Side-chain changes in a minibinder against reactive intermediate/imine deaminase

The target is a bacterial reactive intermediate/imine deaminase.

Target sequence: MKKPVSTDRAPKPGPYSQGMLAGDTLYVSAVGPVDPATGQVVGTTIEEQAARAIQNIEAIVQAAGGTLNDVVKVTAFLSDLAHFEKFNEVYRKYFKPPYPARSTFQVGLNRSLIALDAIAYIGRAAREEAPYTVTTPVEPRRIA

Starting binder sequence: SEDERVLERVEREARKAERYLRRNVGPEAARRFRRAVRRRLGEGDFDAMQRSQVILARLSVAVNAVEGEDREVLARIRDRAWDIKDSFFYNN

In silico complex, binder last:
């Protein structure tokens, strides 16, 4: 069973979902370093753009109840591999060991220096919460 | 450190969310939110920025766990916490 994931804190999608949850696995569409409110690229350096692109991934993962620590795969698309070392410096601020698996490609990009996609594995307990406005029958015995 | 200052501010927003839930939804909702945050933080050895990320994720889940005006209020708290965390990642 699959479910689209969306948030106003990530760039508006085109004819694709921001994220698609299939069981415990979240597939996050490639996103650029775009301000969700304006649709414009944020920043002019690889450092600025990498941070924004990672934050856009994070927003989608968080809409599904996960964090970047739940990401198991990242694909990075760079306009120029000369950006690789500075991209890694920013990347280490957001991702911590054990790192996701990663592929990095040099590709033509129209509007930016970078785009990223991701795959996350998010357990059911992290993804779901019962509605808080339930009726108040006698509560079950405490387990803790 | 700067990351610890960010975490403290994010934690303050989480406490606002817990207080809102306690006052406007019920003490059980507040306890469930607090327990869920603690449970998720206990799943690993997280540094301050990772802990901030966990708290933001639980705020996002809490927004989806309520409806109407309560959702709007919690979403504003989540958005303030998000902006606090993001402010440190746009700088060179």

Every structure and binding outcome described here is a computed prediction, not a measurement.

The first variant is R40E/Q53L. In the starting binder, R40 on helix 2 forms a salt bridge with target D70 and rests against A126, while Q53 on helix 3 lies against target E58 and T67 and hydrogen-bonds through its backbone to Q62. Predicted affinity falls, so the starting design remains the incumbent, the best design so far. The model cannot place this variant reliably, leaving its contacts unknown. A glutamate facing target D70 could be repelled, but the effects of the two changes cannot be separated.

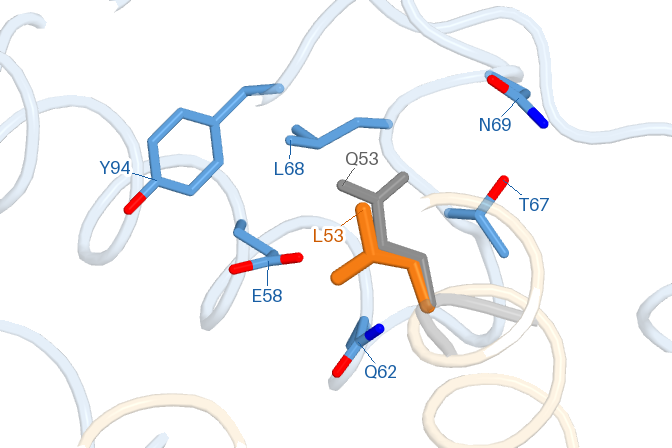
Binder change Q53L near target E58, Q62 and T67, with the old side chain gray, the new one orange and target residues blue. In every panel, a dashed line is a polar contact in that particular model; the description keeps to bonds found in a majority of the models.

E28K reverses a charge on binder helix 2, at a position without lasting target contact. Predicted affinity is about the same, and the change is not kept. The lysine finds no stable partner either, which probably explains the indifference.

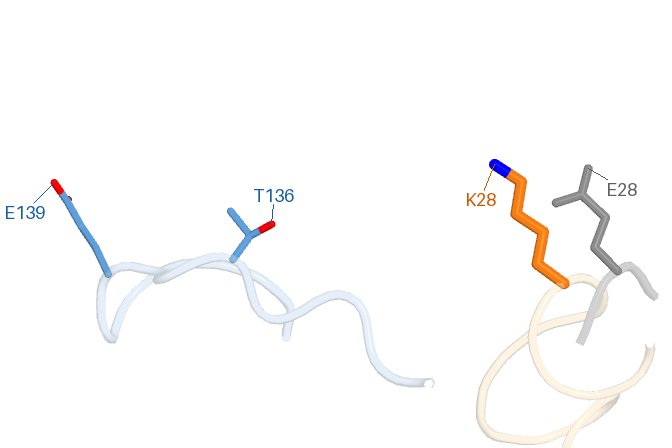
Binder change E28K with target T136 and E139.

W82N replaces a tryptophan on binder helix 4 that lies across target R9, Q55, E58, A59 and Q62. By the model, this variant is more likely to bind, and it becomes the incumbent. The asparagine still touches target R9 and adds a hydrogen bond to Q62. This patch is mostly charged or polar, so a small amide may suit it better than a broad aromatic ring, despite covering less surface.

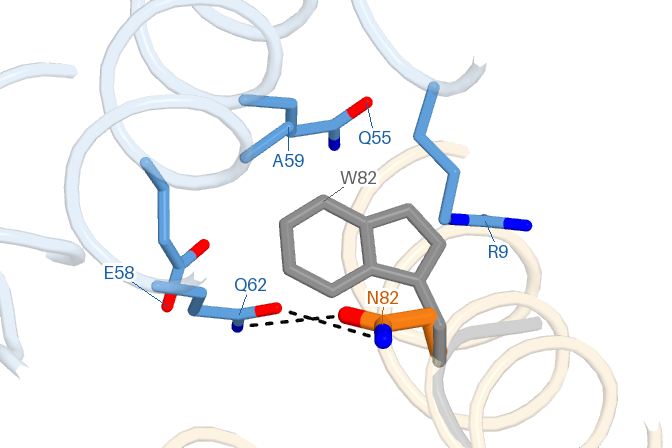
Binder change W82N among target R9, Q55, E58, A59 and Q62.

Farther along helix 4, F89I alters a residue resting against target K93 and Y94. The predicted effect is neutral, and the incumbent keeps F89. Isoleucine touches the same residues, suggesting that a branched hydrocarbon can stand in for the ring.

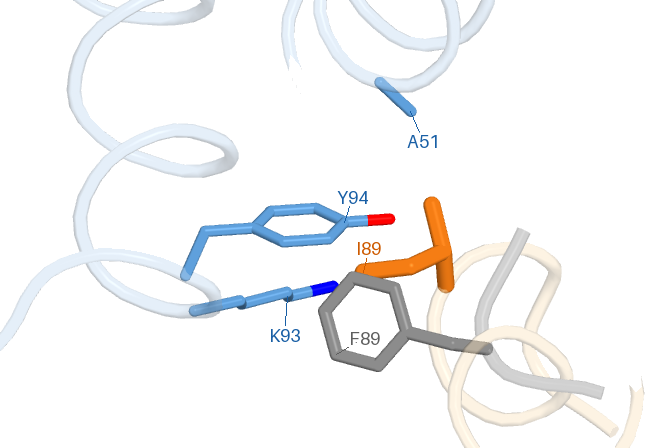
Binder change F89I beside target A51, K93 and Y94.

D86S/Y90H changes two residues on the same helix. Binder D86 pairs with target R9 and touches Q55, though it sits near the like-charged E58; binder Y90 leans on target V42 and E48. The predicted effect is negative, and neither change is kept. Serine holds no contact, histidine only grazes target Q55, and binder D47 loses its salt bridge to target K96. These losses may outweigh any relief of repulsion, but neither change can be blamed alone.

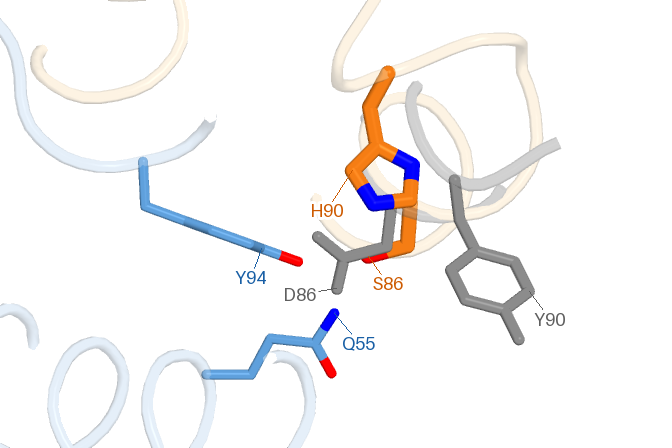
Binder changes D86S/Y90H near target Q55 and Y94, with the old binder laid onto the new pose.

R58Q replaces an arginine on binder helix 3 that hydrogen-bonds to the backbone of target A126. Predicted affinity falls, so R58 stays. Glutamine merely brushes target G65 and A126, and the bridge from binder D47 to target K96 again disappears. Glutamine can donate hydrogen bonds too, but it may be too short to reach this stretch of backbone.

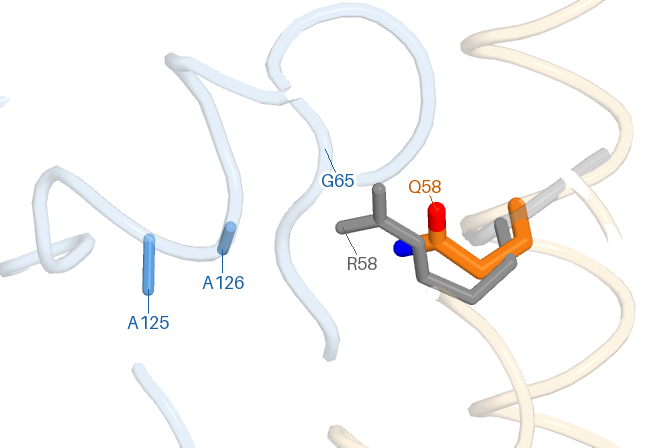
Binder change R58Q with target G65, A125 and A126.

A65W enlarges the last residue of binder helix 3, where alanine sits against target Y132 and the two backbones share a hydrogen bond. Predicted affinity hardly moves, and the incumbent stands. Tryptophan makes no lasting contact, and binder L21 and A29 also lose touch with target Y132. New hydrogen bonds may compensate, from binder R58 to the backbone of target G65 and from binder S60 to target Q62.

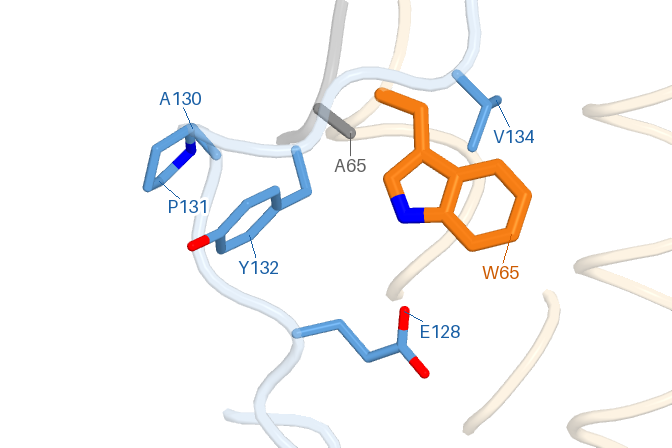
Binder change A65W near target A130, P131 and Y132.

R32A trims an arginine on binder helix 2 that hydrogen-bonds to the backbone of target A130 and P131 and lies against Y132. The model finds this variant less likely to bind, and it is set aside. Alanine touches target P131 and Y132 without those bonds. Binder A65 also loses its backbone bond to target Y132, and binder V66 its contact there. A methyl group may be too small to keep this target loop well seated.

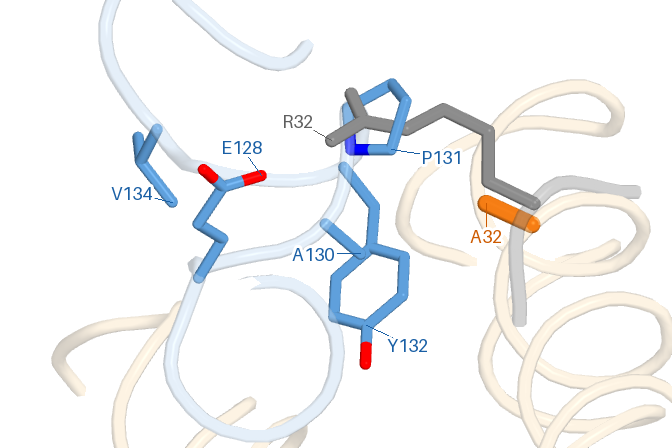
Binder change R32A beside target A130, P131 and Y132.

D3E/D83N pairs a change on binder helix 1, where D3 has no stable target partner, with one on helix 4, where D83 forms a salt bridge to target R9. The predicted effect is neutral, and neither is carried forward. Binder E3 remains unengaged, and N83 only skims target R9. The bridge appears dispensable, perhaps because other acidic binder residues lie near that arginine.

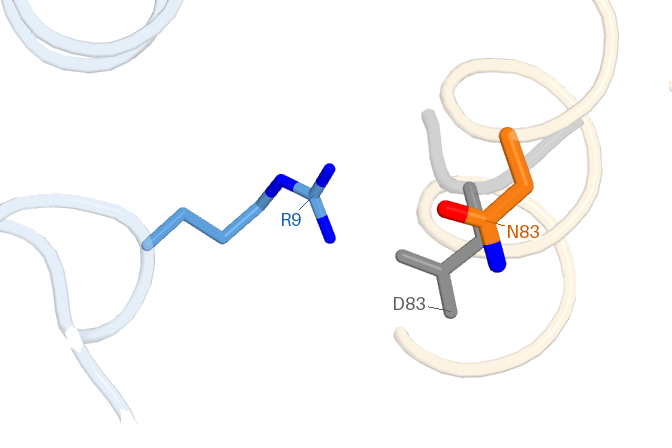
Binder change D83N beside target R9.

L56T replaces a leucine on binder helix 3 that makes only glancing contact with target Q62. Predicted affinity rises, and the incumbent now carries W82N/L56T. Threonine hydrogen-bonds to target Q62, as does binder S60, while binder Q53 loses contact with target T67. In this setting, a hydroxyl probably offers the glutamine's amide a partner that leucine cannot.

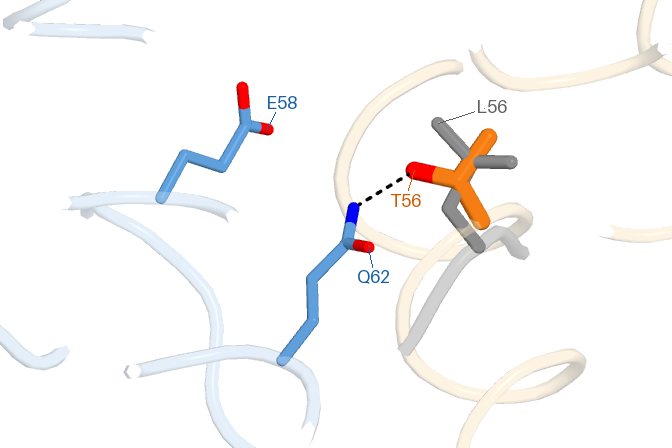
Binder change L56T with target E58 and Q62.

R32I returns to the binder arginine that bonds to the backbone of target A130 and P131 and touches Y132. Predicted affinity is essentially unchanged, so R32 remains. Isoleucine nestles against target E129, P131 and V134, and binder L21 and A29 gain contact with target P131. Nonpolar packing seems able to make up for the lost hydrogen bonds.

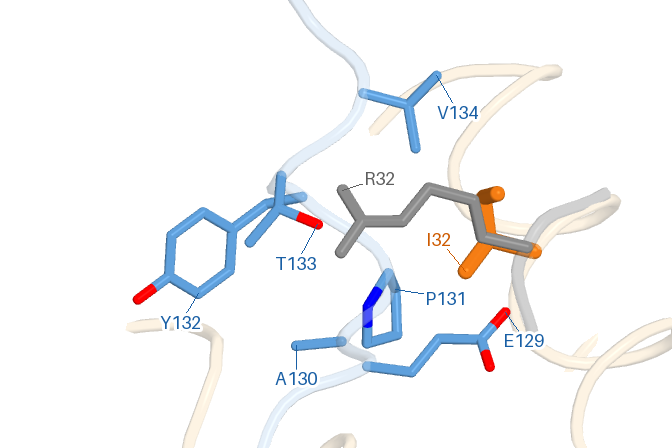
Binder change R32I among target E129, P131, Y132 and V134.

R32T puts a smaller, polar residue in place of the same arginine, with its hold on target A130, P131 and Y132. By the model, the variant is about as likely to bind as the incumbent, which is retained. Threonine touches target P131, while binder A65 and V66 lose the same interactions with target Y132 as in R32A. Those losses therefore cannot by themselves explain the alanine result. A branched side chain may fill the space better, although the incumbent has also changed between these comparisons.

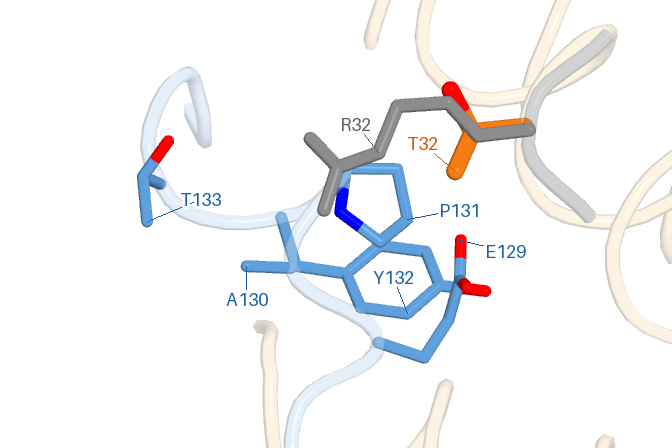
Binder change R32T near target A130, P131 and Y132.

Q50G removes a side chain early in binder helix 3 that rests on target K96. Predicted affinity falls sharply, and Q50 stays. Glycine makes no lasting contact, while binder Q53 picks up target L68. So modest a contact change hardly explains so large an effect. Glycine's flexibility tends to destabilize helices, which may be the greater cost.

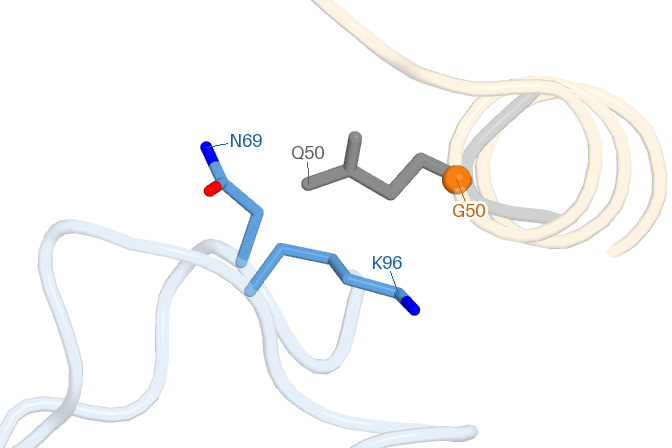
Binder change Q50G with target N69 and K96.

A29K lengthens and charges a residue on binder helix 2 that sits against target Y132. The predicted effect is negative, and the change is dropped. Lysine finds no stable partner, and the binder shifts on the target. Binder L21 and R32 both lose target Y132, although binder R39 gains a salt bridge to target E129. The space beside the tyrosine probably suits a small nonpolar group better.

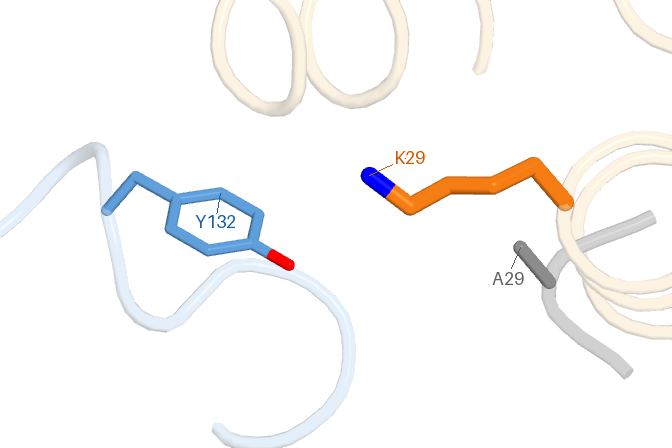
Binder change A29K beside target Y132.

Y90L replaces a tyrosine near the end of binder helix 4 that touches target A51 in the incumbent. The predicted effect is positive, giving a new incumbent with W82N/L56T/Y90L. Leucine holds no persistent target contact, so contacts do not explain the gain. Its strong preference for helical structure is one possible contribution.

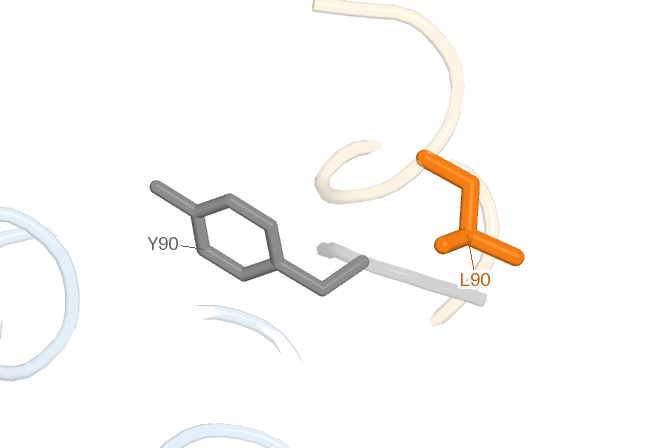
Binder change Y90L, with the old binder laid onto the new pose.

T56L/F89I restores leucine where binder T56 hydrogen-bonds to target Q62, and replaces binder F89, now lying against target A51, V90 and K93. Predicted affinity rises, and both changes enter the incumbent. Binder L56 again only grazes target Q62, while I89 settles against target K93 and Y94. Binder Q53 and A57 gain contact with target T67 and G65, respectively, and binder N64 bonds to the backbone of target S6; binder D47 and Q50 release target K96. Since F89I was neutral earlier and threonine was favored at position 56, the value of these residues seems to depend on their surroundings, perhaps including binder L90. Neither change can take the credit alone.

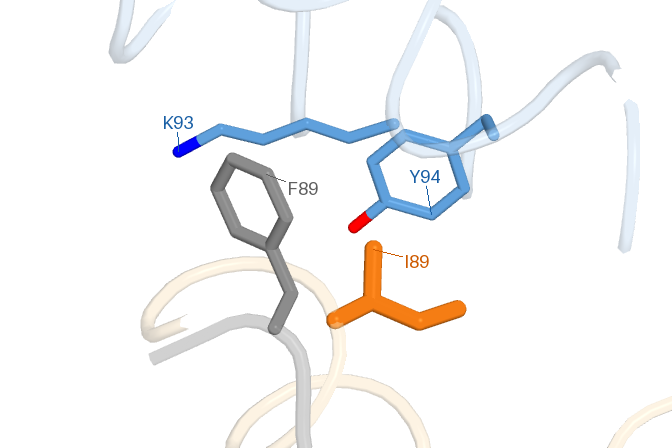
Binder change F89I near target K93 and Y94, with the old binder laid onto the new pose.

R32E/R78Y replaces two binder arginines. R32 bonds to the backbone of target A130 and P131 and touches Y132, while R78 on helix 4 forms a salt bridge with target D8 and lies against R9. By the model, this variant is far less likely to bind, and the incumbent stands. Glutamate touches target P131; tyrosine contacts target R9 and Q62 and hydrogen-bonds to the latter. The binder shifts, losing the interactions of its L21, S60 and V61 with target Y132, Q62 and E129, respectively. Making the binder more negative near acidic target loops may be costly, though neither change is tested separately.

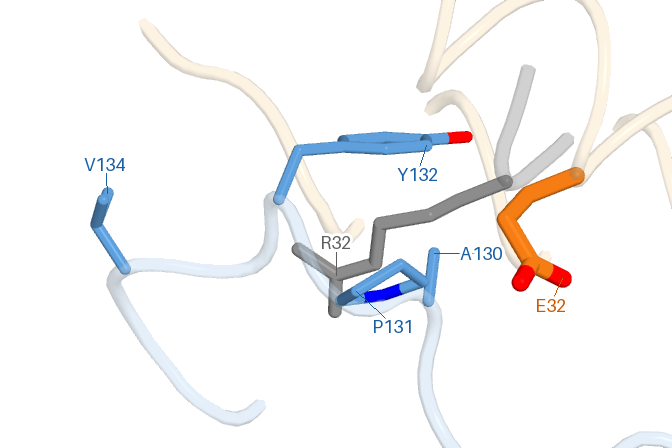
Binder change R32E with target A130, P131, Y132 and V134.

The best design overall carries W82N/F89I/Y90L, with position 56 back at its starting leucine. Its predicted affinity is far above that of the start, and its interface is modelled with confidence.

Final binder sequence: SEDERVLERVEREARKAERYLRRNVGPEAARRFRRAVRRRLGEGDFDAMQRSQVILARLSVAVNAVEGEDREVLARIRDRANDIKDSFILNN

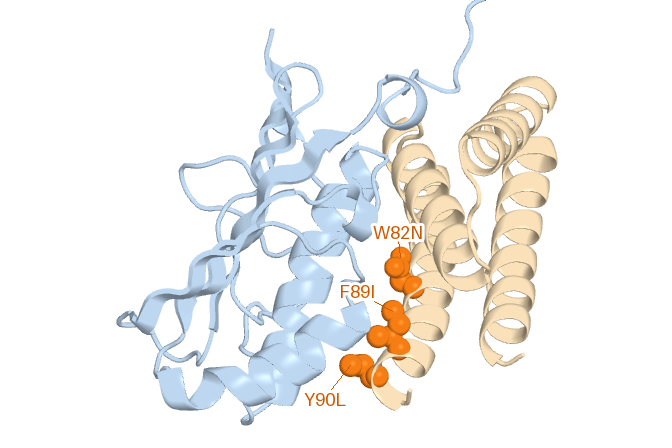
The whole final complex, with the target pale blue, the binder pale orange and the side chains changed by W82N/F89I/Y90L as orange spheres.

The predictions favor a binder whose helix 4 meets the target's polar patch with polar side chains. A small amide at binder position 82 bonds to target Q62, flanked by salt bridges from binder R78 to target D8, binder D79 and D83 to target R9, and binder K85 to target E58. The charge at binder position 83 appears optional. At the helix's end, aliphatic residues are favored: in the final complex, binder I89 and L90 together cover target A51, K93 and Y94.

On helix 3, the predictions favor keeping binder R58, which reaches the target backbone at A126 and E128, while the choice at binder position 56 depends on context. Around target Y132, binder L21, A29, A62, A65 and V66 supply a nonpolar surface, and binder position 32 accepts arginine, isoleucine or threonine. The model argues against alanine at binder position 32, lysine at 29, glutamine at 58 and especially glycine at 50. It also disfavors R40E/Q53L, D86S/Y90H and, strongly, R32E/R78Y, each judged only as a pair.